This site on a type II toxin-antitoxin system HicB family antitoxin from Pseudomonadota poses a mixed chemical problem. Its helices, strands and loops present nonpolar side chains among acidic ones, so an antibody Fv must cover greasy surface without stranding charges away from water.

Target sequence: MMFDYPVTLTPDDGTVLVTFADVPEAITFGADEEEALLNAIDALETGLSFYIDARKPLPAASEPAAG

Starting Fv: VH: QVQLVQSGAEVKKPGASVKVSCKASGYTFTRYLLSWVRQAPGQGLEWMGWINLSRGYTSYNQKLQGRVTMTTDTSTSTAYMELRSLRSDDTAVYYCARALGQLPQILFYWGQGTLVTVSS VL: DIVMTQSPDSLAVSLGERATINCKSSQSYLDSGGQKLFVTWYQQKPGQPPKLLIYWNSMRASGVPDRFSGSGSGTDFTLTISSLQAEDVAVYYCQSFYGRRATFGQGTKLEIK

Here is the predicted structure of the unmutated complex.
């Protein structure tokens, strides 16, 4: 898995929506799956950094992909 | 530092078009969404749409669909919003705004605004 | 699409007192890809562009004073100013970003009583 957190890519009106069930703040999208995954990395990193800055425990990751 | 600098005020007649520019500096222009938001005098904020600065794909407010076109020129780090078939109720201050990182729901960087006046 | 409704449309609060602004969404989230609704709050002073205050319902943006706080979930969200200062006179907007679209509330004008 590219992330420690599961990602969902949803085609939506000519773009690809990115959501993370375990980090609901990290919402983004891209033109296609490749751009969506690139944006997902940055969105997740930013979302998690705000948990750290707020001194909150990081969200627990749901089932890892293969591994 | 991120800056968004918009073109100057415009006065237009009904039926004309206006094209507002938004020049970006202080960041990599092409990976982000840029939103356009307008505000009629004494009224609230109205989201007009966004454009992806790398690929040029857009999403527009349905009320403006067919009259608005958003474009980019990556060589000059400039985004454009064109509104056609102007009416007097299009009189507003037009803002460009960019997201914080890759989080399009968080509009952190705002241009200074461009007043467009539509009068007969 | 989502409708964001603010209340009140305007309020007057004495210096040093608490101001509370509410924002209600017509839906709690979209089911498309599991997207949840988060509210962003902006402050706008006369003649200026909007300024980001609060995002993700409750996170203060950099440089925003501690007296500003956000709360809420589901469909009901609140911006609170714990001790009103003269420089807080402004119009406040809530905003959602939902299904690739942004929607603003109608705004709440805050004045000193």
């Amino acid at each position: 898995m590219m992330f420690d957190y599961p990602v969902t890519l949803t085609p939506d009106d000519g773009t690809v929506l990115v959501t993370f069930a375990d980090v609901p703040e990290a919402i983004t999208f891209g033109a296609d799956e490749e751009e969506a995954l690139l944006n997902a990395i940055d969105a997740l990193e930013t979302g998690l950094s705000f948990y750290i800055d707020a001194r909150k425990p990081l969200p627990a990751a749901s089932e890892p992909a293969a591994g | 530092q991120v800056q968004l600098v918009q073109s100057g005020a415009e006065v237009k007649k009904p039926g004309a078009s206006v094209k507002v520019s938004c020049k970006a500096s202080g960041y990599t222009f092409t990976r982000y969404l840029l939103s356009w938001v307008r505000q009629a005098p004494g009224q609230g904020l109205e989201w007009m749409g966004w454009i992806n600065l790398s690929r040029g794909y857009t999403s527009y407010n349905q009320k403006l669909q067919g009259r608005v076109t958003m474009t980019t020129d990556t060589s000059t780090s400039t985004a454009y919003m064109e509104l056609r078939s102007l009416r007097s109720d299009d009189t507003a201050v037009y803002y460009c705004a960019r997201a914080l990182g890759q989080l399009p729901q968080i509009l952190f960087y705002w241009g200074q605004g461009t007043l467009v006046t539509v009068s007969s | 699409d989502i409708v964001m409704t603010q209340s009140p449309d305007s309020l007057a609060v004495s210096l040093g007192e608490r101001a509370t602004i509410n924002c209600k969404s017509s839906q709690s989230y979209l089911d498309s890809g599991g997207q949840k609704l988060f509210v962003t709050w902006y402050q706008q002073k006369p003649g200026q562009p909007p300024k980001l205050l609060i995002y993700w319902n409750s996170m203060r943006a950099s440089g925003v004073p501690d007296r500003f706080s956000g709360s809420g979930s589901g469909t009901d969200f609140t911006l609170t100013i714990s001790s009103l200062q003269a420089e807080d006179v402004a119009v406040y907007y809530c905003q959602s970003f939902y299904g690739r679209r942004a929607t603003f509330g109608q705004g709440t004008k805050l004045e000193i009583k």

All structures and binding outcomes here come from computation, and none from measurement. Numbering runs sequentially along each chain. Residues marked heavy or light belong to the antibody, and all others to the target. Each design is built on and compared with the reference, the best Fv up to that point.

## Design 1

Problem: What does heavy Leu33Phe/Gly101Arg do to the starting Fv?

Solution: Predicted binding is improved, and this becomes the reference. Heavy Gly101 only grazes Asp42, whereas arginine forms salt bridges with Asp42 and Glu45, complementing the acidic helix. Heavy Phe33 brushes Thr28 and Phe29, where leucine had no lasting contact. Either replacement may contribute.

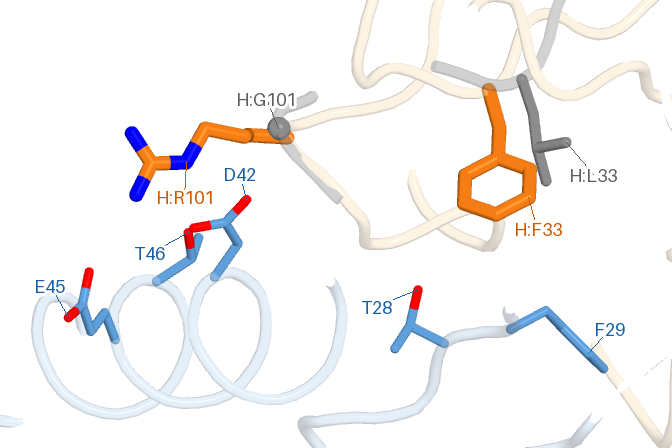
Heavy Leu33Phe/Gly101Arg near Thr28, Phe29, Asp42 and Glu45, with old side chains gray, new ones orange and target residues blue. In every panel, a dashed line is a polar contact in that particular model; a bond that most other predictions lack is treated as absent in the text.

## Design 2

Problem: How does heavy Phe33His fare in CDR-H1?

Solution: It is a much poorer predicted binder. Histidine loses the faint contact with Thr28 and Phe29, and CDR-H3 gives up contacts with Asn39, Ala43 and Phe50. The nonpolar ring may help seat that neighboring loop.

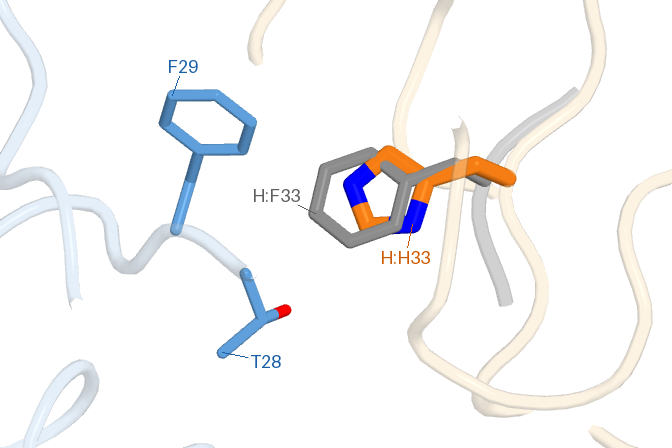
Heavy Phe33His beside Thr28 and Phe29.

## Design 3

Problem: What follows from heavy Gln102His with light Arg100Lys?

Solution: The pair is predicted to be helpful and is carried forward. Heavy His102 keeps glutamine's hydrogen bonds to Thr28 and Asn39 and adds one to Asp42. Light Lys100 trades arginine's Asp13 salt bridge and Thr15 hydrogen bond for bonds to the backbone of Asp12 and Asp13. Their separate effects are unknown.

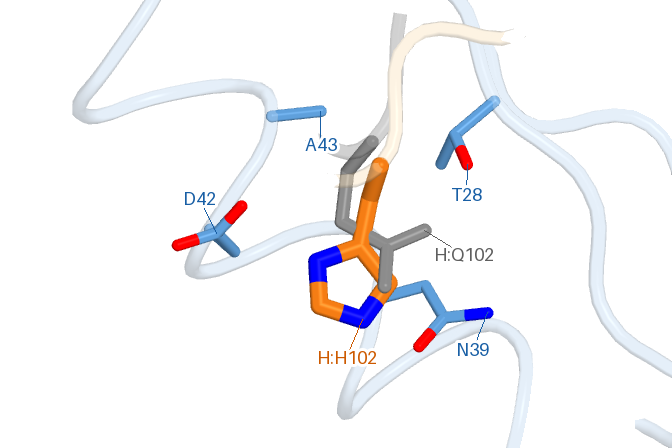
Heavy Gln102His among Thr28, Asn39, Asp42 and Ala43.

## Design 4

Problem: What is the effect of heavy Leu103Phe with light Gln35Leu?

Solution: Predicted binding is sharply reduced. Heavy Phe103 adds Ala26 and Ala43 to leucine's Thr46 contact, and light Leu35 reaches Thr19 as well as Ile27. However, heavy Phe33 and heavy Trp50 leave Phe29, and heavy His102 loses its hydrogen bond to Asn39. These losses may outweigh the local gains.

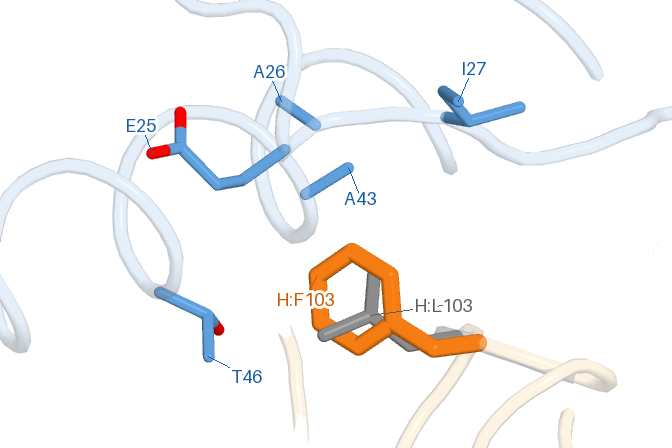
Heavy Leu103Phe near Ala26, Ala43 and Thr46.

## Design 5

Problem: How does heavy Tyr57Ile with light Gln35Tyr compare?

Solution: This is a poorer predicted binder. Heavy Ile57 still covers Thr15, Gly30 and Ala31 but, lacking a hydroxyl, drops tyrosine's hydrogen bonds to Glu35 and the Phe29 backbone. Heavy Arg55 also loses its Glu35 salt bridge. Light Tyr35 adds a Leu17 contact, apparently too little to compensate.

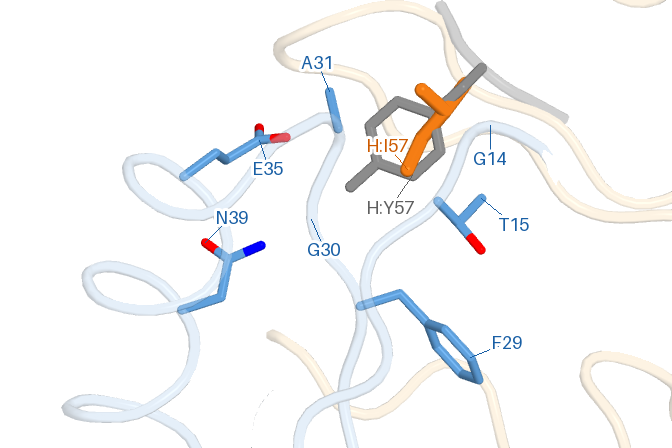
Heavy Tyr57Ile beside Thr15, Phe29, Gly30, Ala31 and Glu35.

## Design 6

Problem: What does heavy Asn52Ser/Leu103Phe with light Ser58Asp do?

Solution: Predicted binding is improved, and all three replacements enter the reference. Heavy Phe103 now spans Ala26, Ala43, Thr46 and Phe50, the last of which it missed in Design 4. Light Asp58 in CDR-L2 swaps serine's slight touch on Phe50 for a salt bridge with Lys56. Heavy Ser52, like asparagine, only skims Glu35. The contrast with Design 4 suggests that the accompanying replacements matter.

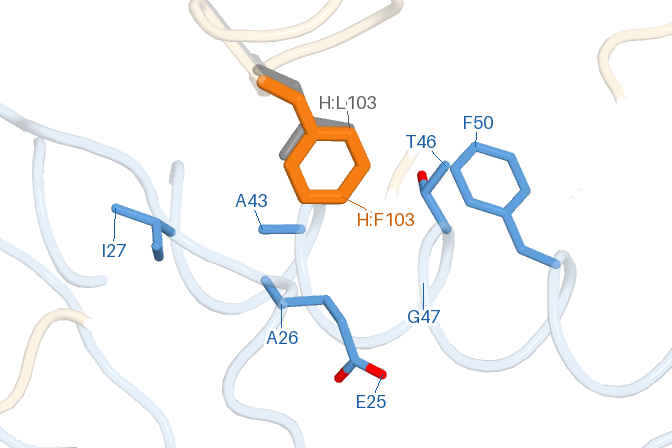
Heavy Leu103Phe among Ala26, Ala43, Thr46 and Phe50.

## Design 7

Problem: What comes of heavy Arg55Gly with light Phe97Met?

Solution: The combination is predicted to be very harmful. Heavy Arg55 in CDR-H2 lies against Ala31 and Glu35 and pairs with Asp32, and glycine does none of this. Light Met97 still meets Phe29, though without an aromatic ring. The lost charge pairing is a plausible cause, but it is not isolated.

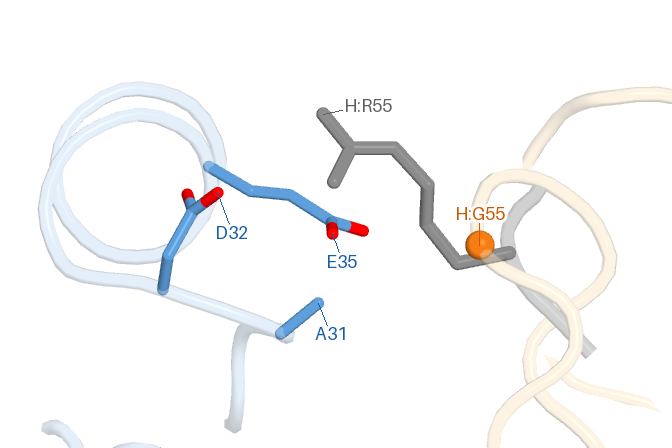
Heavy Arg55Gly near Ala31, Asp32 and Glu35.

## Design 8

Problem: How does heavy Leu100Trp fare in CDR-H3?

Solution: Predicted binding is greatly reduced. Both side chains touch Phe50, but with tryptophan present, heavy Phe103 loses that ring, and light Asp58 and light Met59 lose Lys56. The bulky indole probably crowds its neighbors.

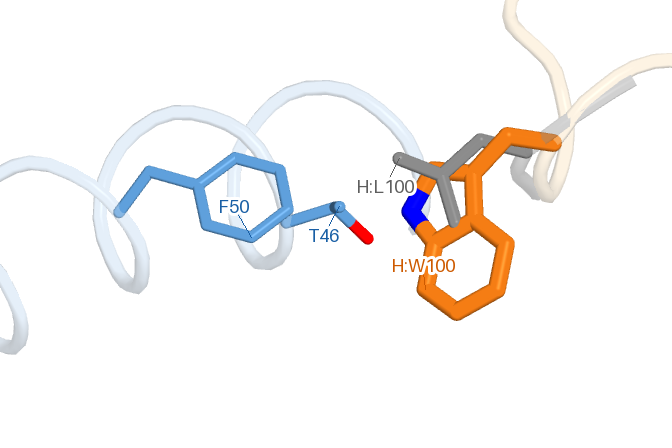
Heavy Leu100Trp beside Thr46 and Phe50.

## Design 9

Problem: What is the effect of heavy Arg101Gly/His102Gln/Phe103Ser?

Solution: The result is a far poorer predicted binder. Heavy Gly101 forfeits the Asp42 salt bridge, and heavy Gln102 lacks histidine's hydrogen bonds to Asn39 and Asp42. Heavy Ser103 bonds to the Ile27 backbone but abandons the patch that phenylalanine covered. CDR-H3 thus loses polar and nonpolar contacts together.

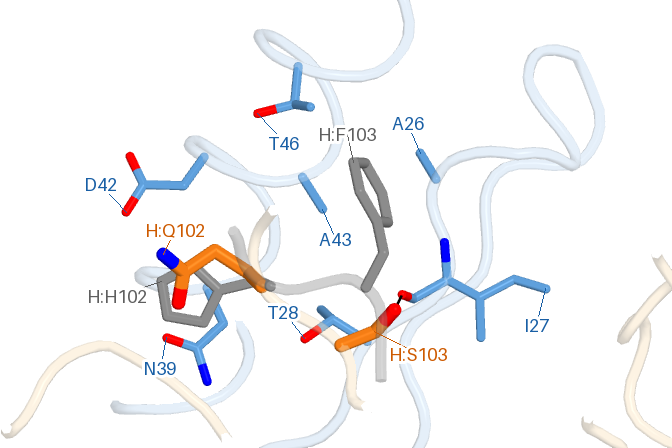
Heavy His102Gln/Phe103Ser near Ile27, Thr28, Asn39, Asp42 and Ala43.

## Design 10

Problem: What follows from heavy His102Asn with light Asp58Glu?

Solution: These replacements are predicted to be harmful. Heavy Asn102 keeps the hydrogen bonds to Thr28 and Asp42 but loses Asn39 and the ring's close fit against the helix. Light Glu58 preserves the Lys56 salt bridge, so the heavy replacement seems the likelier cause.

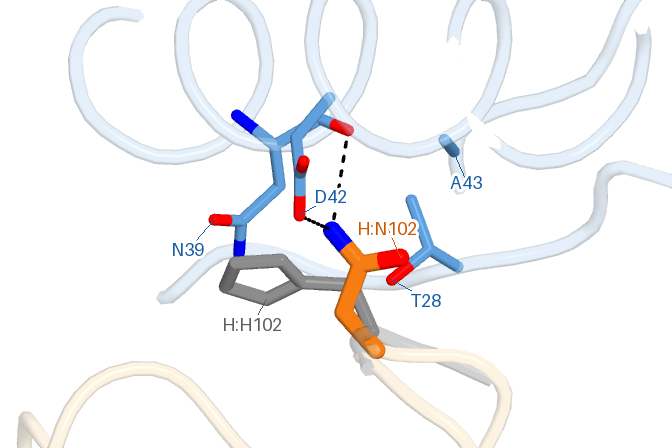
Heavy His102Asn among Thr28, Asn39 and Asp42.

## Design 11

Problem: How does heavy Phe33Thr/Trp50Phe compare?

Solution: Predicted binding is strongly reduced. Both original rings rest against Phe29, and neither smaller side chain holds any target contact. Heavy Tyr57 picks up Phe29 but loses its hydrogen bond to Glu35. Enclosing Phe29 appears to take large side chains here.

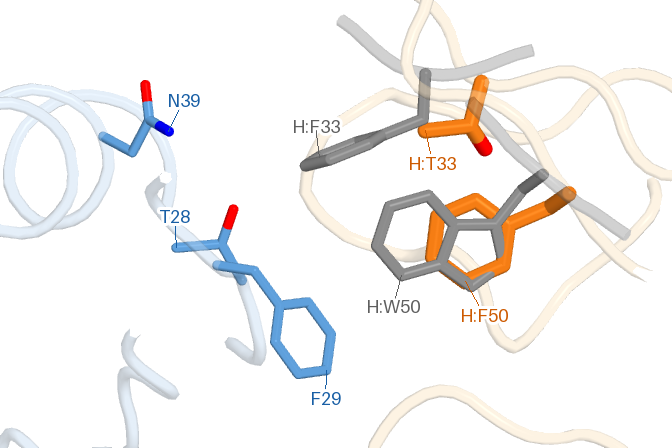
Heavy Phe33Thr/Trp50Phe near Thr28, Phe29 and Asn39.

## Design 12

Problem: What does heavy Phe103Asn do alone?

Solution: It gives a poorer predicted binder. Asparagine bonds to the Glu25 backbone and touches Ile27, but leaves Ala26, Ala43, Thr46 and Phe50. Light Trp56 meanwhile loses its own bond to that backbone. A polar contact seems a poor exchange for covering this largely nonpolar patch.

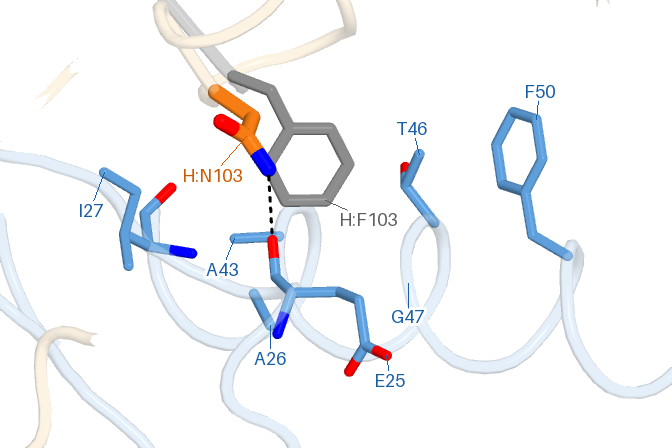
Heavy Phe103Asn near Glu25, Ala26, Ile27, Ala43 and Phe50.

## Design 13

Problem: What comes of heavy Arg101Gly/His102Gln/Phe103Leu?

Solution: Predicted binding is reduced. Heavy Leu103 reaches the same residues as phenylalanine, but the Asp42 salt bridge and histidine's side-chain hydrogen bonds disappear. Design 9 differs only in having serine at heavy 103 and falls further, which supports a nonpolar side chain there.

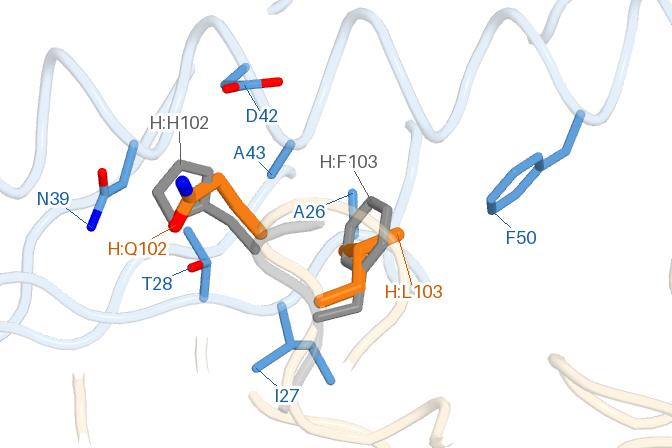
Heavy His102Gln/Phe103Leu among Ala26, Asn39, Asp42, Ala43 and Phe50.

## Design 14

Problem: How does light Met59Phe fare in CDR-L2?

Solution: This is a better predicted binder and becomes the reference. Methionine touches Tyr51 and Lys56, and phenylalanine extends the contact to Phe50 and Ala54. A flat ring plausibly suits this aromatic end of the helix. Heavy Arg101 also gains a hydrogen bond to Thr46.

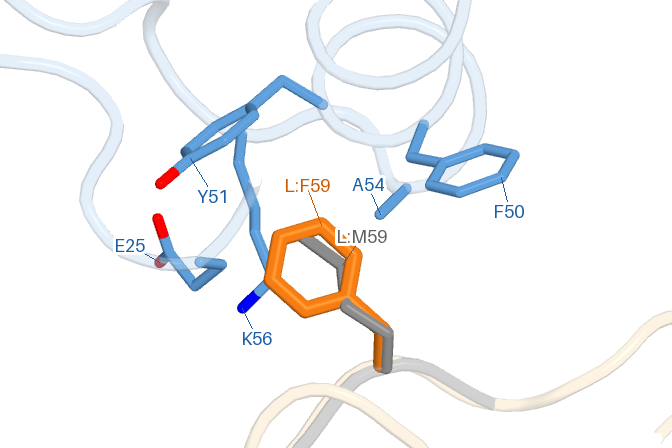
Light Met59Phe beside Phe50, Tyr51, Ala54 and Lys56.

## Design 15

Problem: What is the effect of light Tyr55Met/Lys100Leu?

Solution: The pair is predicted to be severely harmful. Light Leu100 in CDR-L3 still meets Phe29 but cannot make lysine's hydrogen bonds to Thr15 and the Asp12 backbone. In the framework, light Met55 keeps the Phe50 contact without tyrosine's ring. Either loss could matter.

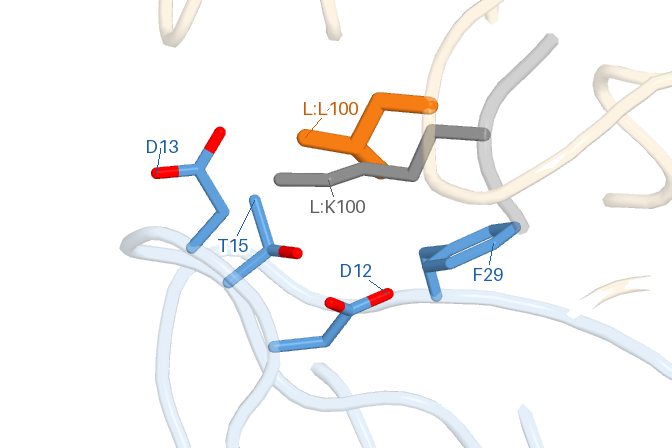
Light Lys100Leu near Asp12, Asp13, Thr15 and Phe29.

## Design 16

Problem: What follows from heavy Phe103Glu?

Solution: Predicted binding is reduced. Glutamate only grazes Ile27, Thr46 and Phe50, and loses Ala26 and Ala43. A carboxylate probably pays to shed water here and finds no positive partner.

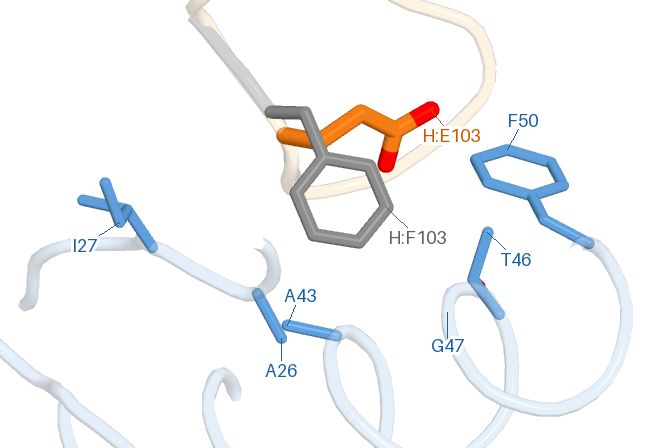
Heavy Phe103Glu among Ala26, Ile27, Ala43, Thr46 and Phe50.

## Design 17

Problem: How does light Tyr55Pro/Phe97Leu compare?

Solution: It is a much poorer predicted binder. Light Leu97 leaves Phe29 and merely brushes Ile27. Light Pro55 still touches Phe50, but heavy Phe103 no longer does. Proline may distort the framework strand, although the loss of either aromatic ring could also be responsible.

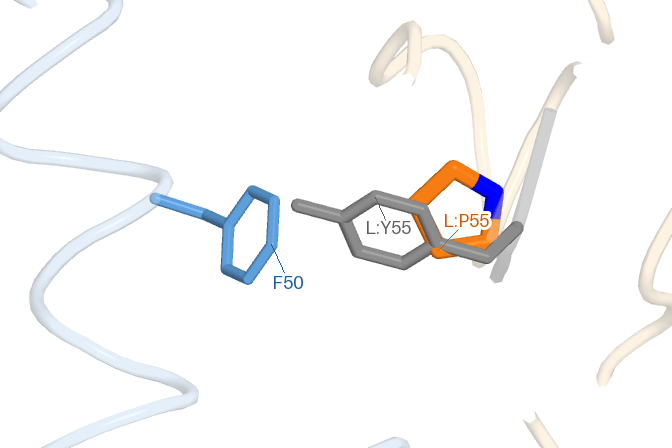
Light Tyr55Pro beside Phe50.

## What the target wants

The overall best is Design 14, a far better predicted binder than the starting Fv. It carries heavy Leu33Phe/Asn52Ser/Gly101Arg/Gln102His/Leu103Phe and light Ser58Asp/Met59Phe/Arg100Lys.

Final Fv: VH: QVQLVQSGAEVKKPGASVKVSCKASGYTFTRYFLSWVRQAPGQGLEWMGWISLSRGYTSYNQKLQGRVTMTTDTSTSTAYMELRSLRSDDTAVYYCARALRHFPQILFYWGQGTLVTVSS VL: DIVMTQSPDSLAVSLGERATINCKSSQSYLDSGGQKLFVTWYQQKPGQPPKLLIYWNDFRASGVPDRFSGSGSGTDFTLTISSLQAEDVAVYYCQSFYGKRATFGQGTKLEIK

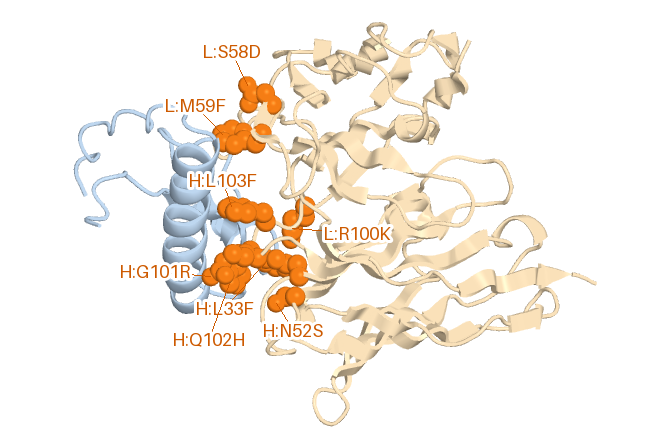
The whole final complex, with the target pale blue, the binder pale orange and side chains that differ from the start as orange spheres.

The predictions favor aromatic cover for two target phenylalanines. Heavy Phe33, heavy Trp50 and light Phe97 surround Phe29, while heavy Phe103, light Tyr55, light Trp56 and light Phe59 gather at Phe50 alongside the smaller heavy Leu100. Single replacements support phenylalanine at heavy 33, heavy 103 and light 59, and leucine over tryptophan at heavy 100.

Around these clusters, the predictions favor matched polar partners, though this evidence comes from combined replacements. Heavy Arg55 pairs with Asp32, heavy Arg101 with Asp42, and light Asp58 with Lys56. Heavy His102 hydrogen bonds to Asn39 and Asp42, heavy Tyr57 to the Phe29 backbone, and light Lys100 to Thr15 and the Asp12 backbone.

On these predictions, a binder should avoid polar or charged side chains at heavy 103, histidine at heavy 33, extra bulk at heavy 100, smaller side chains in place of the rings around Phe29, and the removal of positive charges facing the target's acidic residues.